Client: My target is a deazaflavin-dependent nitroreductase from Actinomycetota. The site spans several loops and their neighboring helices and strands.

Target sequence: MTRGIPDAETIKAFNSNIVDEFRANGGKVGGPFAGSDLLLLTTTGAKSGRPRLAPLVYLRIDGKMFIVGSFAGADVDPAWVHNLRSDARAHVEVGTDAFDVTARELPPAERDELFPKVAAAAAGFGDYQARTSRVIPLFELQRA

Starting minibinder, 63 residues: MTKEEEKEFEKAEEELIKIAERAFKKNGSLVLTDEDKKILSKIRKKFLDEDPFNFLDLLPFLD

Consultant: Every structure and binding outcome here is a prediction, with no measurement behind it. Replacements are always in the binder, and the residues they touch are the target's. Each mutant is built on and compared with the reference, the best design so far.

Client: Glu13 hydrogen-bonds to target Asn15, and Arg44 to the Asp77 backbone. If we swap in E13F+R44M, does the binder hold on differently?

Consultant: Yes, it is predicted to hold less well, and no reliable pose emerges. Neither hydrophobic side chain can make those hydrogen bonds, but their effects can't be separated.

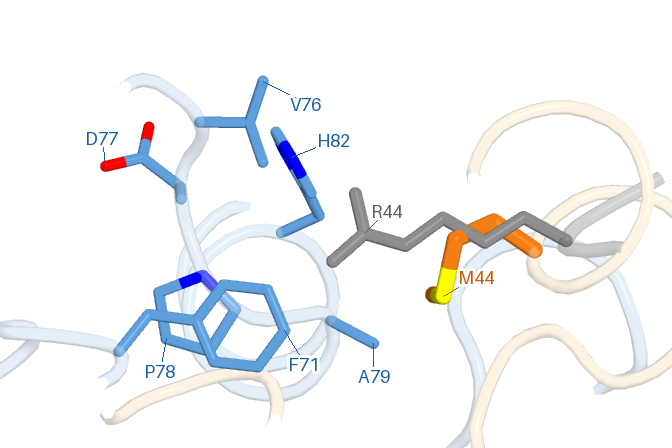
R44M overlaid on the reference pose near target Asp77 and His82, with the old side chain gray, the new orange and target residues blue. Throughout, dashed lines are the polar contacts of just the one model drawn; the text counts only contacts that most of the models share.

Client: Ile17, in the first helix, rests against target Ala8, Ile11 and Lys12. Could I17R weaken the interaction?

Consultant: Unlikely; it is predicted to strengthen it, and this becomes the reference. Arg17 keeps only Ile11 and the pose shifts. Binder Glu13 and Glu21 lose hydrogen bonds, while Phe24, Leu32 and Arg44 reach target Phe14, Ala74 and His82, respectively. The benefit may come from this repositioning.

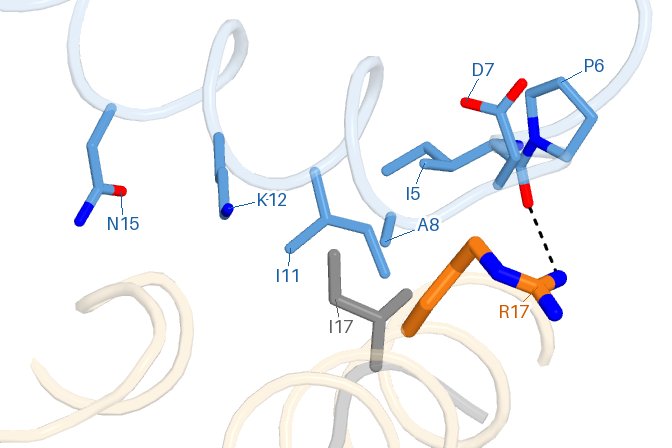
I17R beside target Ala8, Ile11 and Lys12.

Client: Ala20 has no steady contact. What is the expected affinity change for A20I?

Consultant: None to speak of, so the reference stays. Ile20 reaches target Ile11, but binder Phe24 leaves Phe14, perhaps cancelling the gain.

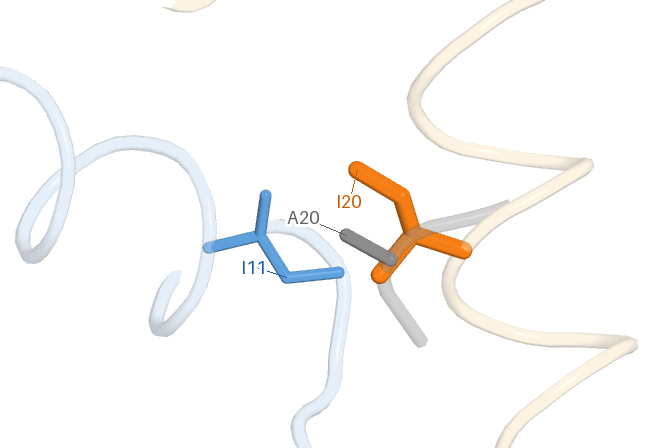
A20I beside target Ile11.

Client: In the loops, Leu30 grazes target Ala72 and Tyr128, while Asn54 touches Ala54 and Pro55 and bonds through its backbone to Asn15. After L30T+N54E, does the binder attach better?

Consultant: No, it is predicted to attach far less well, with no dependable pose. Either the smaller threonine or the added charge could be responsible.

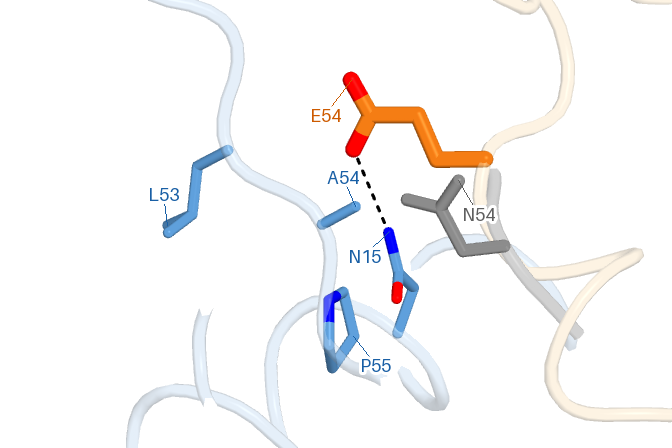
N54E near target Asn15, Ala54 and Pro55.

Client: Arg44, in the second helix, lies against target Val76, Pro78, Ala79 and His82 and bonds to the Asp77 backbone. Briefly: R44E and binding?

Consultant: It greatly impairs predicted binding. Glu44 keeps Val76 and hydrogen-bonds to His82, but loses the rest. A negative charge probably suits this loop poorly, given target Asp75 and Asp77.

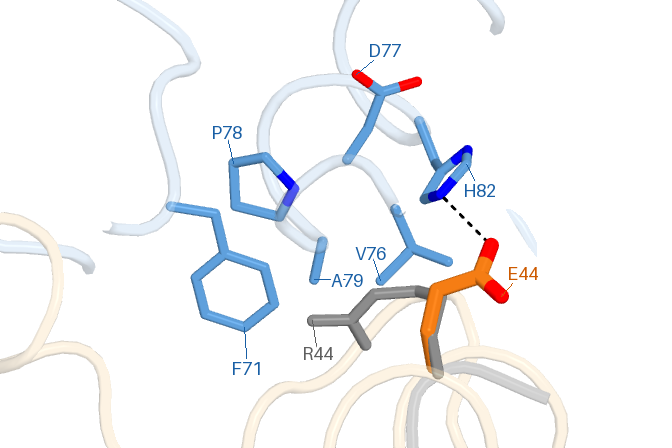
R44E beside target Val76, Asp77 and His82.

Client: Arg44 holds that loop, and Leu56 touches target Phe71 and Ala72. Is binding enhanced by R44L+L56V?

Consultant: No, computed binding is sharply diminished, and the pose is uncertain. Leucine can't supply arginine's hydrogen bond and valine has less reach; either might matter.

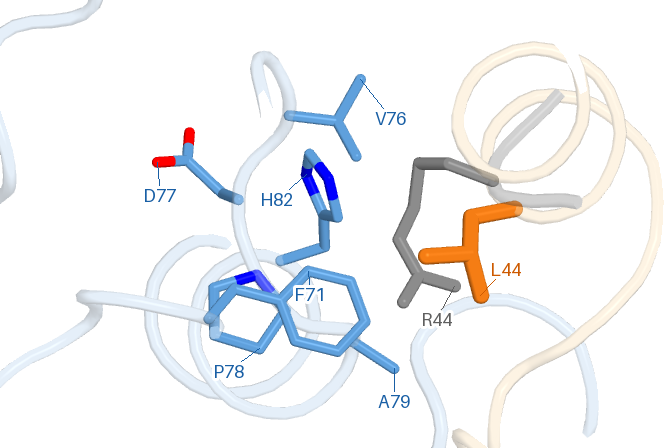
R44L near target Val76, Asp77 and His82.

Client: Lys37 forms a salt bridge with target Asp75 and bonds to the Arg131 backbone; Pro60 meets Phe125 and Tyr128. With K37E+P60I, does the binder hold on differently?

Consultant: Yes, its predicted hold is far weaker, with no trustworthy pose. Repulsion from Asp75 is plausible, though removing proline may also loosen the binder's loop.

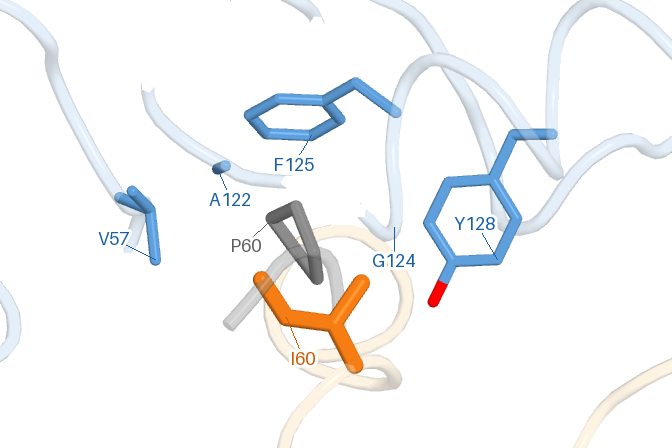
P60I near target Phe125 and Tyr128.

Client: Glu13 now leans on target Lys12. Could E13V weaken the interaction?

Consultant: Yes, it is expected to. Val13 still touches Lys12, but binder Phe24 loses Phe14. Giving up a negative charge beside the lysine may be the cost.

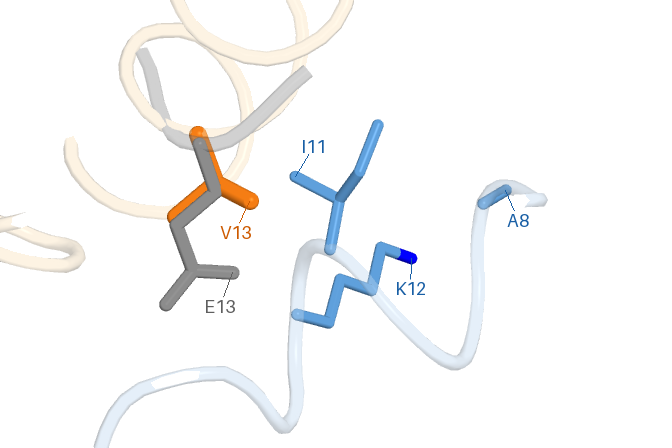
E13V beside target Ala8, Ile11 and Lys12.

Client: Leu32 contacts target Ala72 and Ala74, and Phe61 contacts Pro32 and Phe33. What affinity change is expected for L32V+F61Y?

Consultant: A large predicted decrease. No pose is convincing, so I can only suggest that a shorter side chain or an added hydroxyl disturbs these nonpolar contacts.

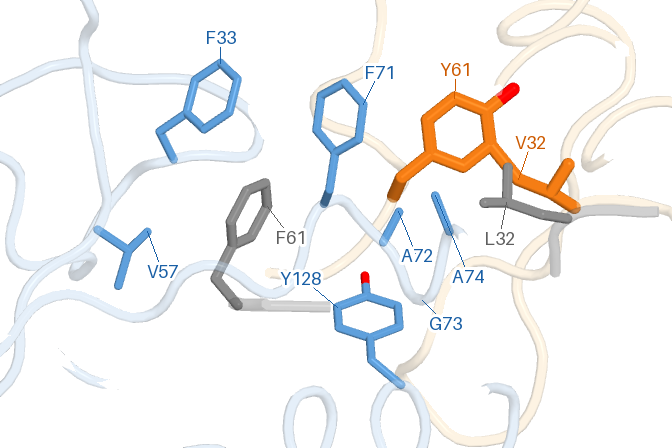
L32V+F61Y overlaid on the reference pose near target Phe33, Ala72 and Ala74.

Client: Arg17 touches target Ile11, and Arg44 the stretch from Val76 to His82. After R17V+R44S, does the binder attach better?

Consultant: No, predicted attachment is about as before, and the reference stays. Ser44 only brushes its patch, while Val17 covers target Ala8, Ile11 and Lys12, and binder Glu13 and Glu14 gain bonds to Asn15 and Lys12. Gains along the first helix may offset the lost arginine contacts.

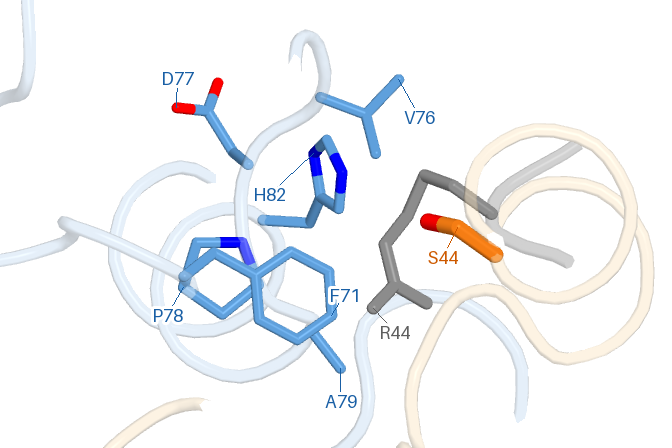
R44S beside target Val76, Asp77 and His82.

Client: Neither Leu16 nor Ala20 touches the target steadily. Briefly: L16M+A20I and binding?

Consultant: It greatly improves predicted binding and becomes the reference. Met16 reaches target Phe71, Ile20 meets Ile11, and binder Asp57 gains hydrogen bonds to Ser70 and the Phe71 backbone. Since A20I alone changes little, the longer, flexible methionine probably makes the difference, by itself or together with Ile20.

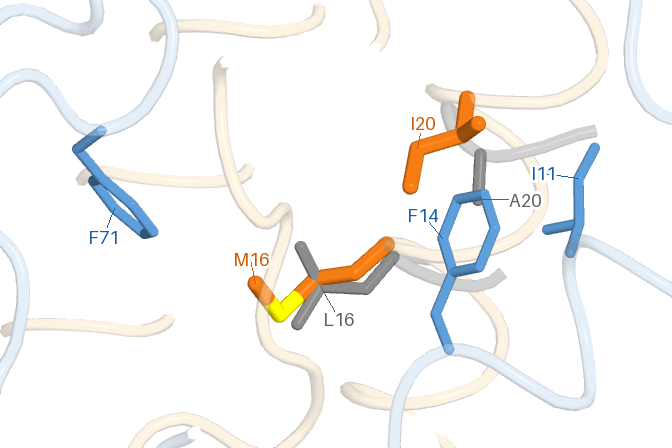
L16M+A20I beside target Ile11, Phe14 and Phe71.

Client: Pro52 skims target Asn15, and Phe61 now has no steady partner. Is binding enhanced by P52L+F61D?

Consultant: No, modelled binding is much diminished, with no reliable pose. Direct contacts don't explain it; these residues may support the binder's own loop shape.

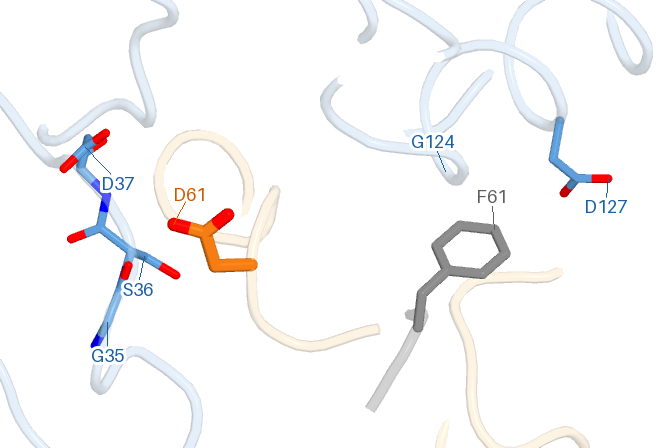
F61D overlaid on the reference pose near target Asp37 and Asp127.

Client: Lys37 still bonds to target Asp75 and the Arg131 backbone. If we swap in K37E alone, does the hold change?

Consultant: Yes, it is predicted to weaken greatly. Glu37 sits against the like-charged Asp75, the pose shifts, and binder Met16 loses Phe71. Repulsion is the likely cause.

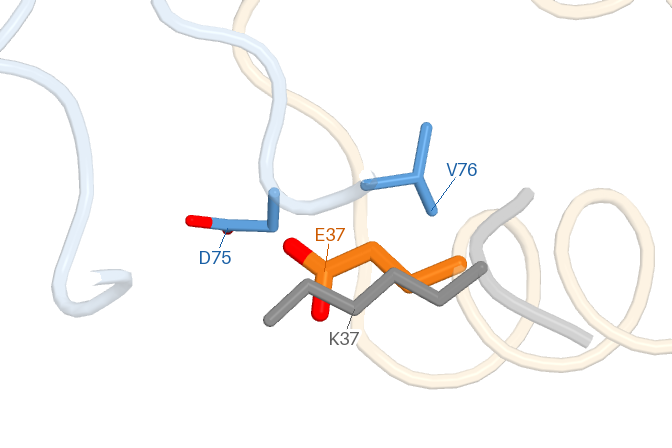
K37E near target Asp75 and Val76, with the reference overlaid on the mutant's pose.

Client: Glu21 rests on target Ile11, and Pro60 on Tyr128. Could E21V+P60F weaken the interaction?

Consultant: Yes, severely, by prediction. Val21 moves to target Asp7 and Ala8, and Phe60 merely grazes Arg3. Binder Met16, Ile20 and Phe24 all lose their packing, which may explain the drop.

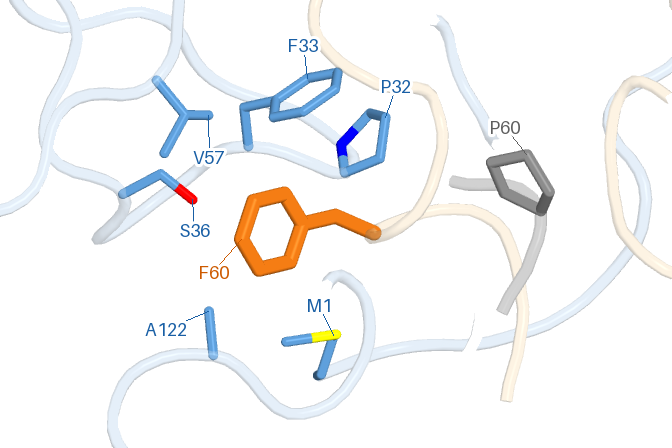
P60F near target Pro32, Phe33 and Val57, with the reference overlaid on the mutant's pose.

Client: Pro52 brushes target Asn15, while Asn54 bonds to it through the backbone and touches Pro55. What is the expected affinity change for P52N+N54D?

Consultant: A large computed decrease, without a dependable pose. Lost proline rigidity or the new charge could unsettle this loop.

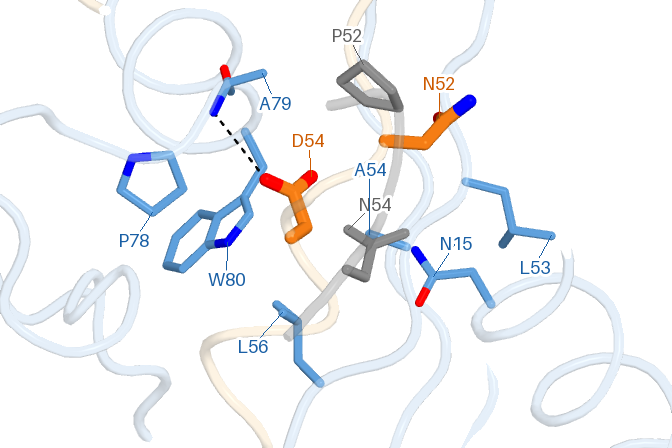
P52N+N54D near target Asn15, Ala54 and Ala79.

Client: Arg17 lies against the like-charged target Lys12, and Leu58 against Val57. After R17I+L58F, does the binder attach better?

Consultant: No, about as before in the predictions, so neither is kept. Ile17 covers target Ala8, Ile11 and Lys12, and Phe58 meets Phe33, but binder Asn54 loses its Asn15 bond. These changes may balance.

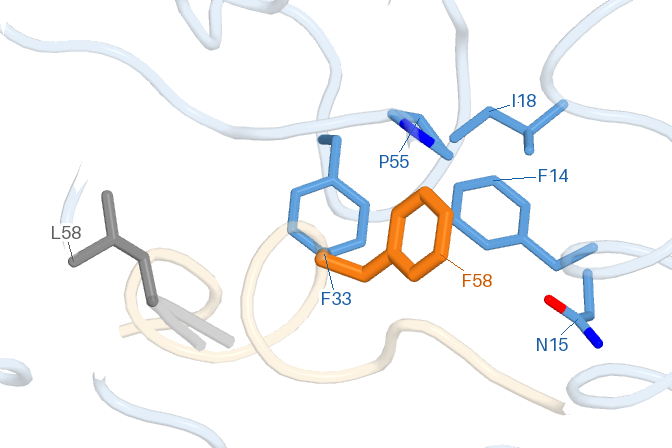
L58F near target Phe33 and Pro55, with the reference overlaid on the mutant's pose.

Client: Glu50 forms a salt bridge with target Arg52, and Phe53 nestles against Ile11, Phe14 and Asn15. Is binding enhanced by E50N+F53H?

Consultant: No, predicted binding is greatly diminished, and the pose is uncertain. Asparagine lacks the charge and histidine is more polar than phenylalanine; both could contribute.

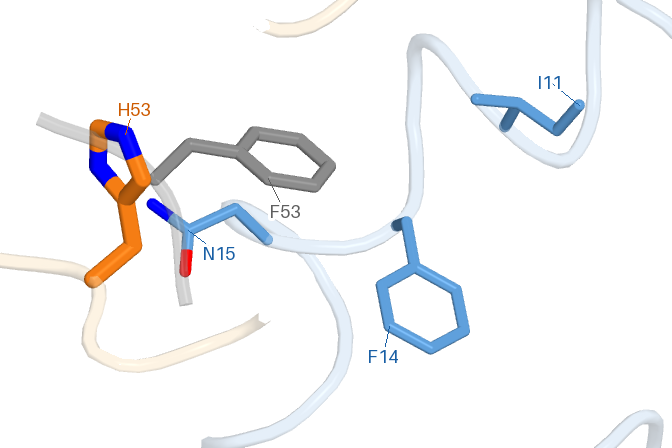
F53H beside target Ile11, Phe14 and Asn15.

Client: Ser41 just reaches target Val76, and Leu58 touches Val57. With S41M+L58K, does the binder hold on differently?

Consultant: Yes, its modelled hold is far weaker, with no convincing pose. Methionine may crowd the target's loop, or lysine may bring charge onto a nonpolar patch.

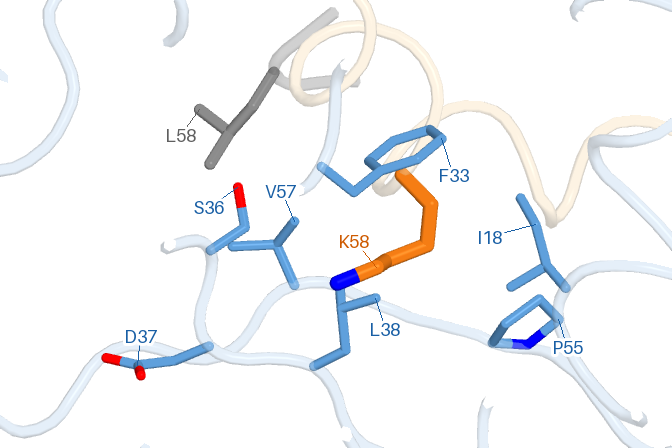
L58K overlaid on the reference pose near target Phe33, Leu38 and Val57.

Client: Lys37 pairs with target Asp75 and the Arg131 backbone. Could K37R weaken the interaction?

Consultant: Yes, a large loss is predicted. Arg37 keeps both bonds and adds Ala74, so its own contacts don't explain it. Binder Leu40 loses Phe71 and Leu48 loses His82, suggesting that the bulkier group disturbs packing elsewhere.

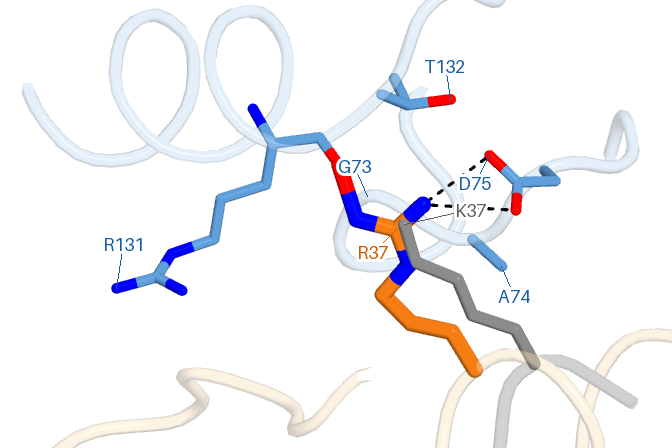
K37R beside target Ala74, Asp75 and Arg131.

Client: Which design ranks best overall?

Consultant: The one carrying L16M+I17R+A20I, predicted to bind far better than the start, with a confidently modelled interface.

Its sequence: MTKEEEKEFEKAEEEMRKIIERAFKKNGSLVLTDEDKKILSKIRKKFLDEDPFNFLDLLPFLD

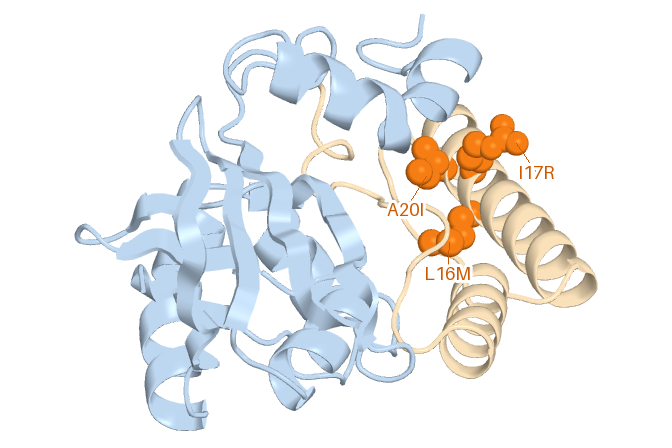
The whole complex, target pale blue and binder pale orange, with side chains that differ from the start as orange spheres.

Client: What does this target want from a binder?

Consultant: The predictions favor hydrophobic side chains on the first helix, with Met16 on target Phe71 and Ile20 on Ile11. Binder position 17 seems more tolerant. On the second helix, they favor lysine specifically at 37, facing target Asp75, and Arg44 along the Asp77 loop, although serine passes there alongside Val17.

In the binder's final loop, they favor keeping Glu50 against target Arg52, Phe53 against Phe14, Asp57 bonded to Ser70, a nonpolar residue at 58, and both prolines. That advice rests on modelled contacts and paired replacements, so it is less certain. They argue against acids at binder positions 37 and 44, valine at 13, and assuming that arginine can stand in for lysine.